Client: The target is holo-[acyl-carrier-protein] synthase from Bacillota.

Target sequence: MILGVGVDIIEINRIEKIIKKNKRFLTKIYTNRELDYLKEKNFESYAGYFCAKEAVSKALGTGITFKWTDIEILKDGSVPIVVLHNKAFQAANQKGIKRVHISISHCRDYATAFAVAEG

Starting minibinder: SEEETLRFMRAFAEGADDAEEARELLEDYLEIKFDLGKASPGSLRRMAEMVDQVVREYEERKAAEAAQ

In silico complex, binder last:
Amino acid sequence: MILGVGVDIIEINRIEKIIKKNKRFLTKIYTNRELDYLKEKNFESYAGYFCAKEAVSKALGTGITFKWTDIEILKDGSVPIVVLHNKAFQAANQKGIKRVHISISHCRDYATAFAVAEG
Amino acid sequence: SEEETLRFMRAFAEGADDAEEARELLEDYLEIKFDLGKASPGSLRRMAEMVDQVVREYEERKAAEAAQ
């Protein structure tokens, strides 16, 4: 059963500008495992992961506050997967969400992501 | 929407070490989501109000946690 959906789109250049300006930004959005993966990638991948976290947050549809790092995007081969932690995990459980699926795409100027919460 | 923006701003602030860092992260987040160079004075004022609101909420939560 689909319990929620979310979509997000952002300009890659804005992510690039802020990451170059303020390195503390990276550790407040991305987990260490995400940063290990992303350090070898271009800014479209950073923007894609940012979009994915926002899309997942929209799909969870919550009034409960959680950190951006509580939504973790990992790779299973080439396929991105969602791991929820702490308050994000609790919010999903409260709504009967068993799995969140994502897809990430980008072109030269934009990154986008889509999320489906499955119960 | 403004409600969604506030929710994402709250998530950003939750990761901050203190109120000053929370404000800095929120201003950076708004720069990502909006073209601040093209924003009207009214939009900039509203964004500043949202930053103040979220920082105040952060401070209240941290004060409540310290009292426990």

Consultant: All structures and binding changes discussed here are computational predictions, not measurements.

Client: What does D17F do to the binder?

Consultant: Asp17, in a binder loop, forms a salt bridge with the target's Lys28. With phenylalanine there, the variant is predicted to bind worse. The ring finds no lasting partner on the target, so trading a charge pair for an unused hydrophobic group may be the cost.

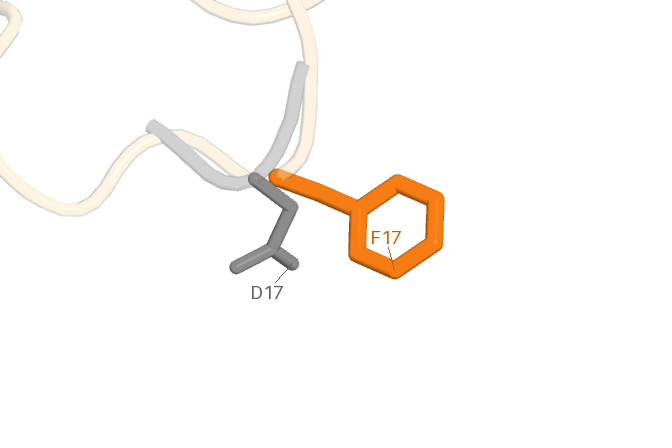
D17F, with the old side chain gray and the new one orange; target residues, blue in close-ups, are too distant to appear here. Each close-up shows one of several predicted models, with close polar atoms joined by dashes; the description keeps to bonds found in a majority of the models.

Client: And D17Y, at the same position?

Consultant: This removes the same bridge to the target's Lys28, and predicted binding is about the same as for the start. Tyr17 only grazes that lysine. The bridge therefore seems dispensable, and tyrosine's hydroxyl may suit this loop better than a wholly nonpolar ring does.

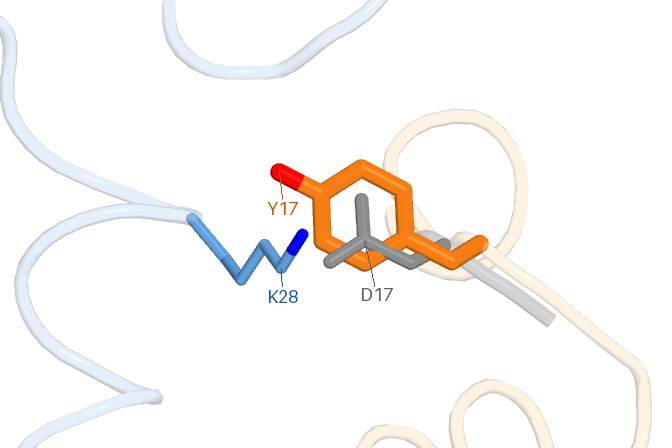
D17Y beside the target's Lys28.

Client: What about K33M?

Consultant: Lys33, on the binder's second helix, pairs with the target's Asp8 and Glu54 and rests against the latter. The variant is predicted to bind far worse than the start. It cannot be placed reliably on the target, so its contacts are unknown. Methionine has similar reach but no charge, which plausibly leaves those acids without a polar partner.

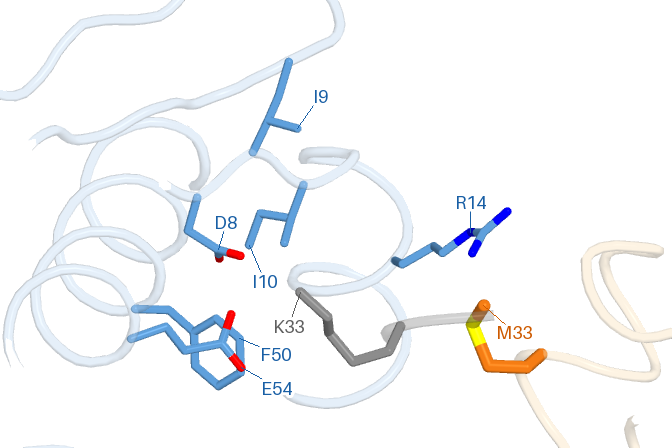
K33M overlaid on the earlier pose, near the target's Asp8, Phe50 and Glu54.

Client: How does A11W fare?

Consultant: Ala11, on the binder's first helix, lightly brushes the target's Phe66, Lys67 and Trp68. Tryptophan is predicted to be harmful. No dependable bound arrangement emerges, though a reasonable guess is that so large a ring lacks room here.

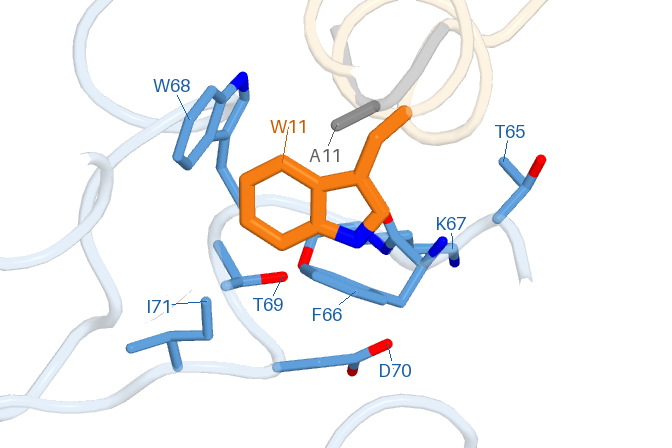
A11W overlaid on the earlier pose, with the target's Phe66, Lys67 and Trp68.

Client: What happens with E21W?

Consultant: Glu21, on the binder's second helix, makes salt bridges to the target's Arg24 and Lys28. This variant is predicted to bind worse than the start. Trp21 merely skims the target's Asn22, probably a poor exchange for an acid facing two basic side chains.

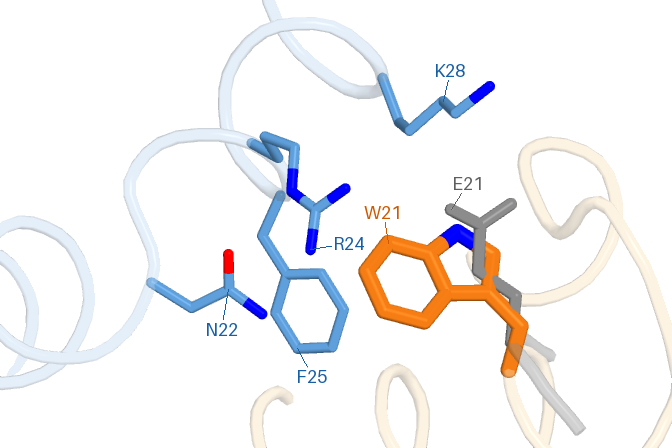
E21W among the target's Asn22, Arg24, Phe25 and Lys28.

Client: Back at position 33, what does K33N do?

Consultant: It replaces the lysine that bridges to the target's Asp8 and Glu54, and is predicted to be harmless. Asn33 hydrogen-bonds to Glu54, while the binder's Tyr29 loses its own bond to that acid and its contact with the target's Phe50. Set beside methionine, this suggests that a polar partner for Glu54 matters more than positive charge.

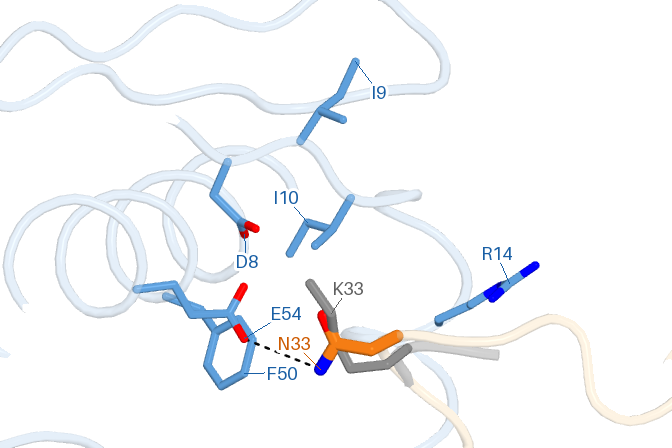
K33N with the target's Asp8, Phe50 and Glu54.

Client: And E31D?

Consultant: Glu31, on the binder's second helix, pairs with the target's Lys17 and Lys21 and leans on Ile18. Predicted binding hardly changes. The shorter Asp31 keeps the Lys17 bridge and adds a backbone hydrogen bond to the target's Arg14. The binder's Phe34 loses its bond to that arginine, but its Asp35 and Glu4 gain bridges to the target's Arg14 and Lys58, respectively. Gains and losses may cancel.

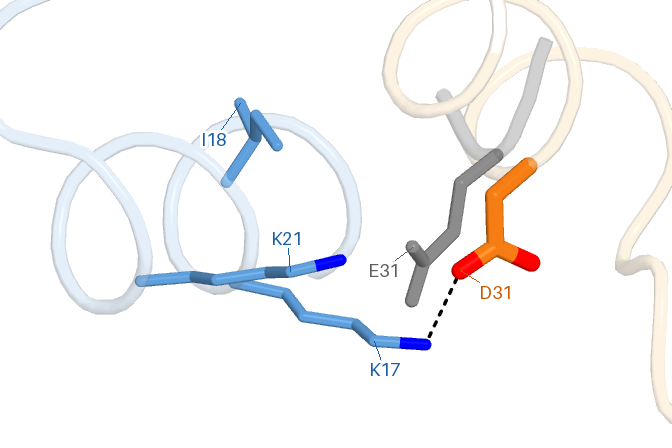
E31D facing the target's Lys17, Ile18 and Lys21.

Client: What does A11D bring?

Consultant: It puts an acid where the binder's alanine sits just within reach of the target's Phe66, Lys67 and Trp68. The prediction is worse binding than the start. The binder shifts, Asp11 makes only glancing contact with the target's Lys28, and the binder's Gly15 loses its backbone hydrogen bond to that lysine, although some contacts form elsewhere. Together with tryptophan, this points to a preference for something small and uncharged.

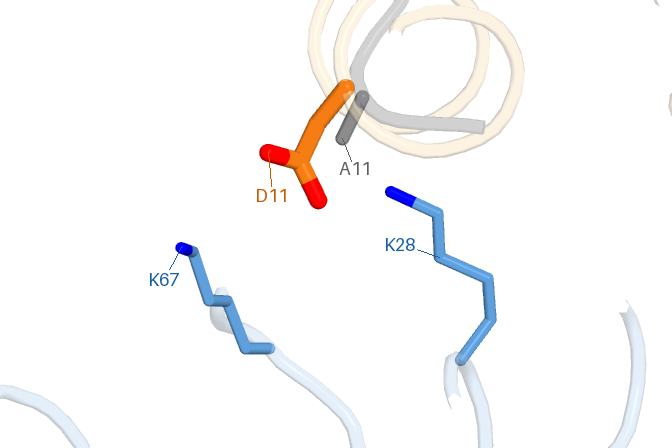
A11D, with the old binder overlaid on the new pose, near the target's Lys28 and Lys67.

Client: How about R7Y?

Consultant: Arg7, on the binder's first helix, lies against Thr62 in a target loop. The mutation is predicted to be neutral. Tyr7 hydrogen-bonds to the target's Ser57, Thr62 and Ile64 backbone, and rests on Thr62, Gly63 and Phe66. The contacts do not explain why this richer network brings no gain.

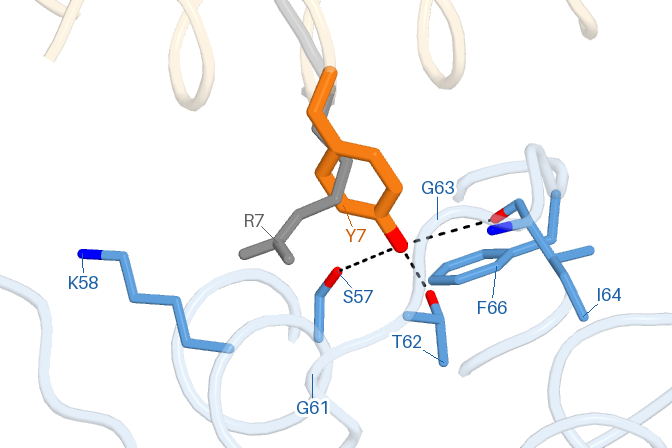
R7Y with the target's Ser57, Thr62, Gly63, Ile64 and Phe66.

Client: What is the effect of R10P?

Consultant: Arg10, also on the binder's first helix, scarcely reaches the target's Thr65. Proline is predicted to be harmless to binding. It makes no persistent target contact, so the position is probably peripheral. Proline generally strains helices, however, and this result says little about folding stability.

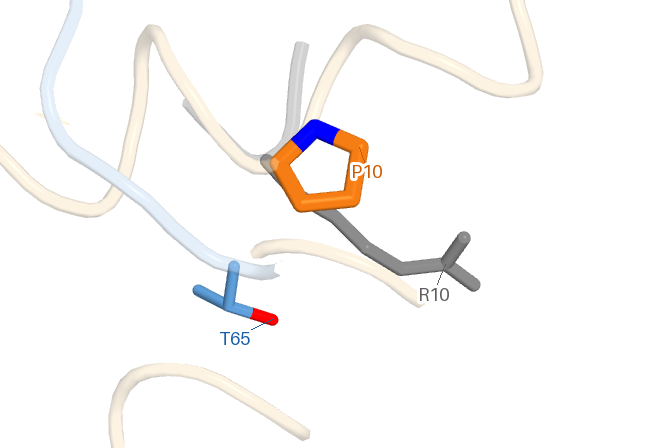
R10P near the target's Thr65.

Client: And E21Y?

Consultant: Here the binder again gives up the glutamate that pairs with the target's Arg24 and Lys28. The mutation is predicted to be harmful, and the variant's placement is too uncertain to describe contacts. Both aromatic replacements fall behind the start, which supports a role for negative charge here.

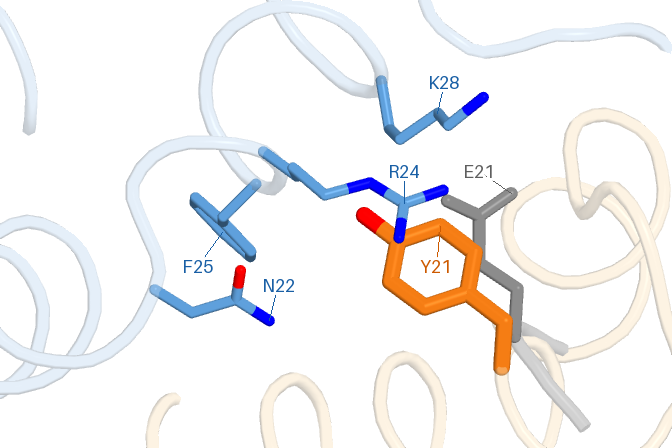
E21Y with the target's Asn22, Arg24, Phe25 and Lys28.

Client: What does E31R do?

Consultant: It reverses the charge of the binder residue that bridges to the target's Lys17 and Lys21 and touches Ile18. The variant is predicted to bind about as well as the start. Arg31 still rests on Ile18, despite bringing a like charge near Lys21. With aspartate also tolerated, neither charge nor length seems decisive.

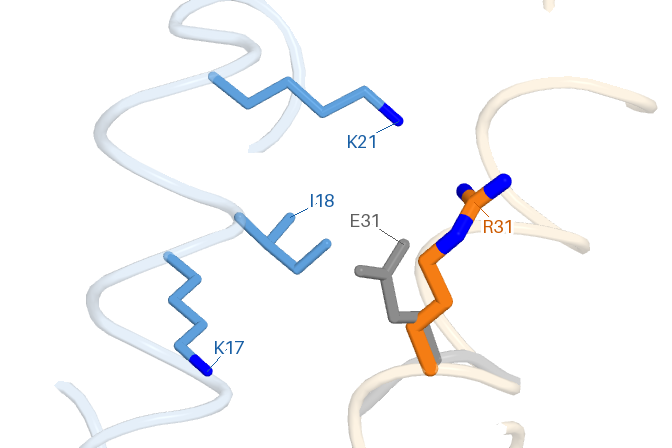
E31R beside the target's Lys17, Ile18 and Lys21.

Client: How does R7S compare?

Consultant: This shortens the binder side chain that lies on the target's Thr62. Predicted binding is essentially unchanged, so the start remains the best design so far. Ser7 only brushes the target's Thr62, Gly63 and Ile64, suggesting that arginine contributes little. The binder's Glu24 also loses its bridge to the target's Arg24, without evident cost.

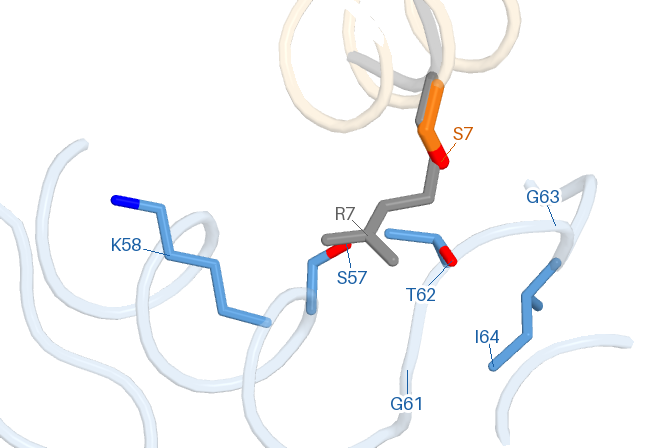
R7S near the target's Thr62, Gly63 and Ile64.

Client: What about F8M?

Consultant: Phe8, on the binder's first helix, sits against the target's Glu54, Ser57, Lys58 and Trp68. Methionine is predicted to be helpful, making this the best design so far. Met8 trades Lys58 for the target's Phe66, keeps the other contacts and adds a backbone hydrogen bond to Trp68. The binder's Tyr29 now packs against Glu54 and Trp68, and its Asp35 pairs with the target's Arg14. A flexible hydrophobic chain may let these surfaces settle together better than a rigid ring does.

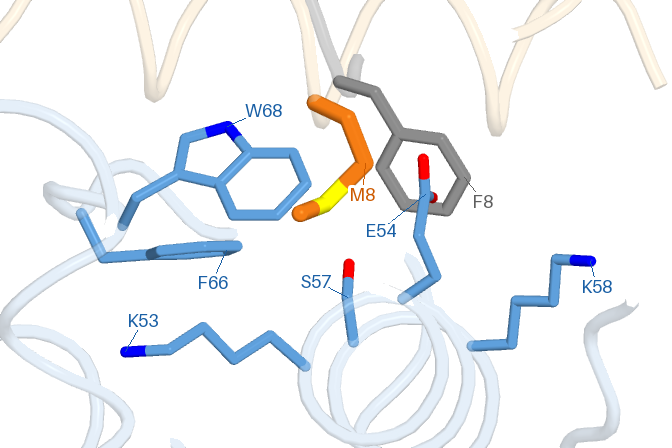
F8M among the target's Glu54, Ser57, Lys58, Phe66 and Trp68.

Client: With F8M carried forward, what does R7M do?

Consultant: In this background, the binder's Arg7 hydrogen-bonds to the target's Ser57 and touches Phe66. The variant is predicted to bind better and becomes the best design so far. Met7 lies across the target's Ser57, Gly61, Thr62 and Phe66. A pliable, nonpolar chain may fit this loop well, though tyrosine and serine appear only alongside the binder's Phe8, so the comparison is indirect.

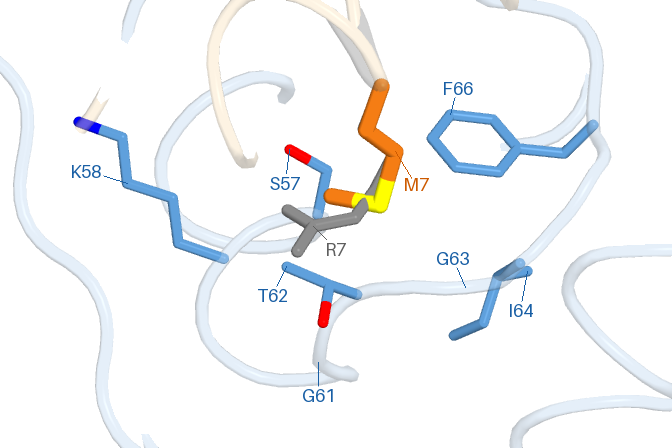
R7M with the target's Ser57, Gly61, Thr62 and Phe66.

Client: Keeping both methionines, what happens with F12L?

Consultant: Phe12, on the binder's first helix, contacts the target's Phe25, Ile29 and Trp68. The leucine variant is predicted to bind better than the best design so far, and the mutation is kept. Leu12 retains Ile29 and Trp68 and meets the target's Lys28 in place of Phe25. The smaller side chain may fit this patch more comfortably, apparently enough to offset the binder's Glu14 losing contact with the target's Phe66 and a salt bridge to its Lys87.

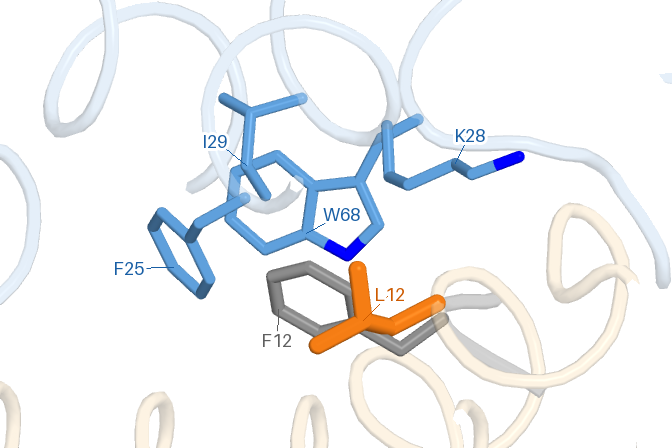
F12L among the target's Phe25, Lys28, Ile29 and Trp68.

Client: Which design is best overall?

Consultant: F8M+R7M+F12L, which is predicted to bind far better than the start, with a confidently modelled interface.

Its sequence: SEEETLMMMRALAEGADDAEEARELLEDYLEIKFDLGKASPGSLRRMAEMVDQVVREYEERKAAEAAQ

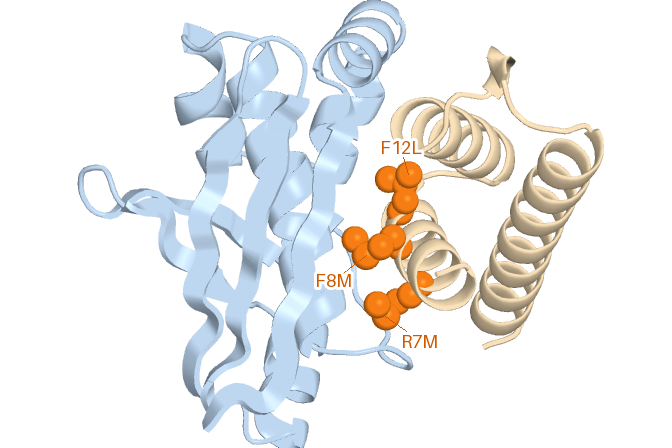
The final complex, with the target pale blue, the binder pale orange and the side chains changed by F8M+R7M+F12L as orange spheres.

Client: So what does this target want from a binder?

Consultant: On the binder's first helix, the predictions favor nonaromatic hydrophobic side chains: Met7 along the target's Thr62 loop, and Met8 and Leu12 around its Trp68. Binder position 11 does best as alanine, avoiding bulk or negative charge.

On the second helix, they favor an acid at position 21, facing the target's Arg24 and Lys28, and a hydrogen-bond donor such as lysine or asparagine at 33, facing its Glu54. The binder's Leu25, Asp28, Tyr29 and Ile32 together cover the target's Ile18, Phe25 and Phe50, though no variant tests them. Binder positions 10 and 31 appear tolerant. The predictions argue against phenylalanine at 17, aromatic rings at 21 and, most strongly, exchanging the polar group at 33 for methionine.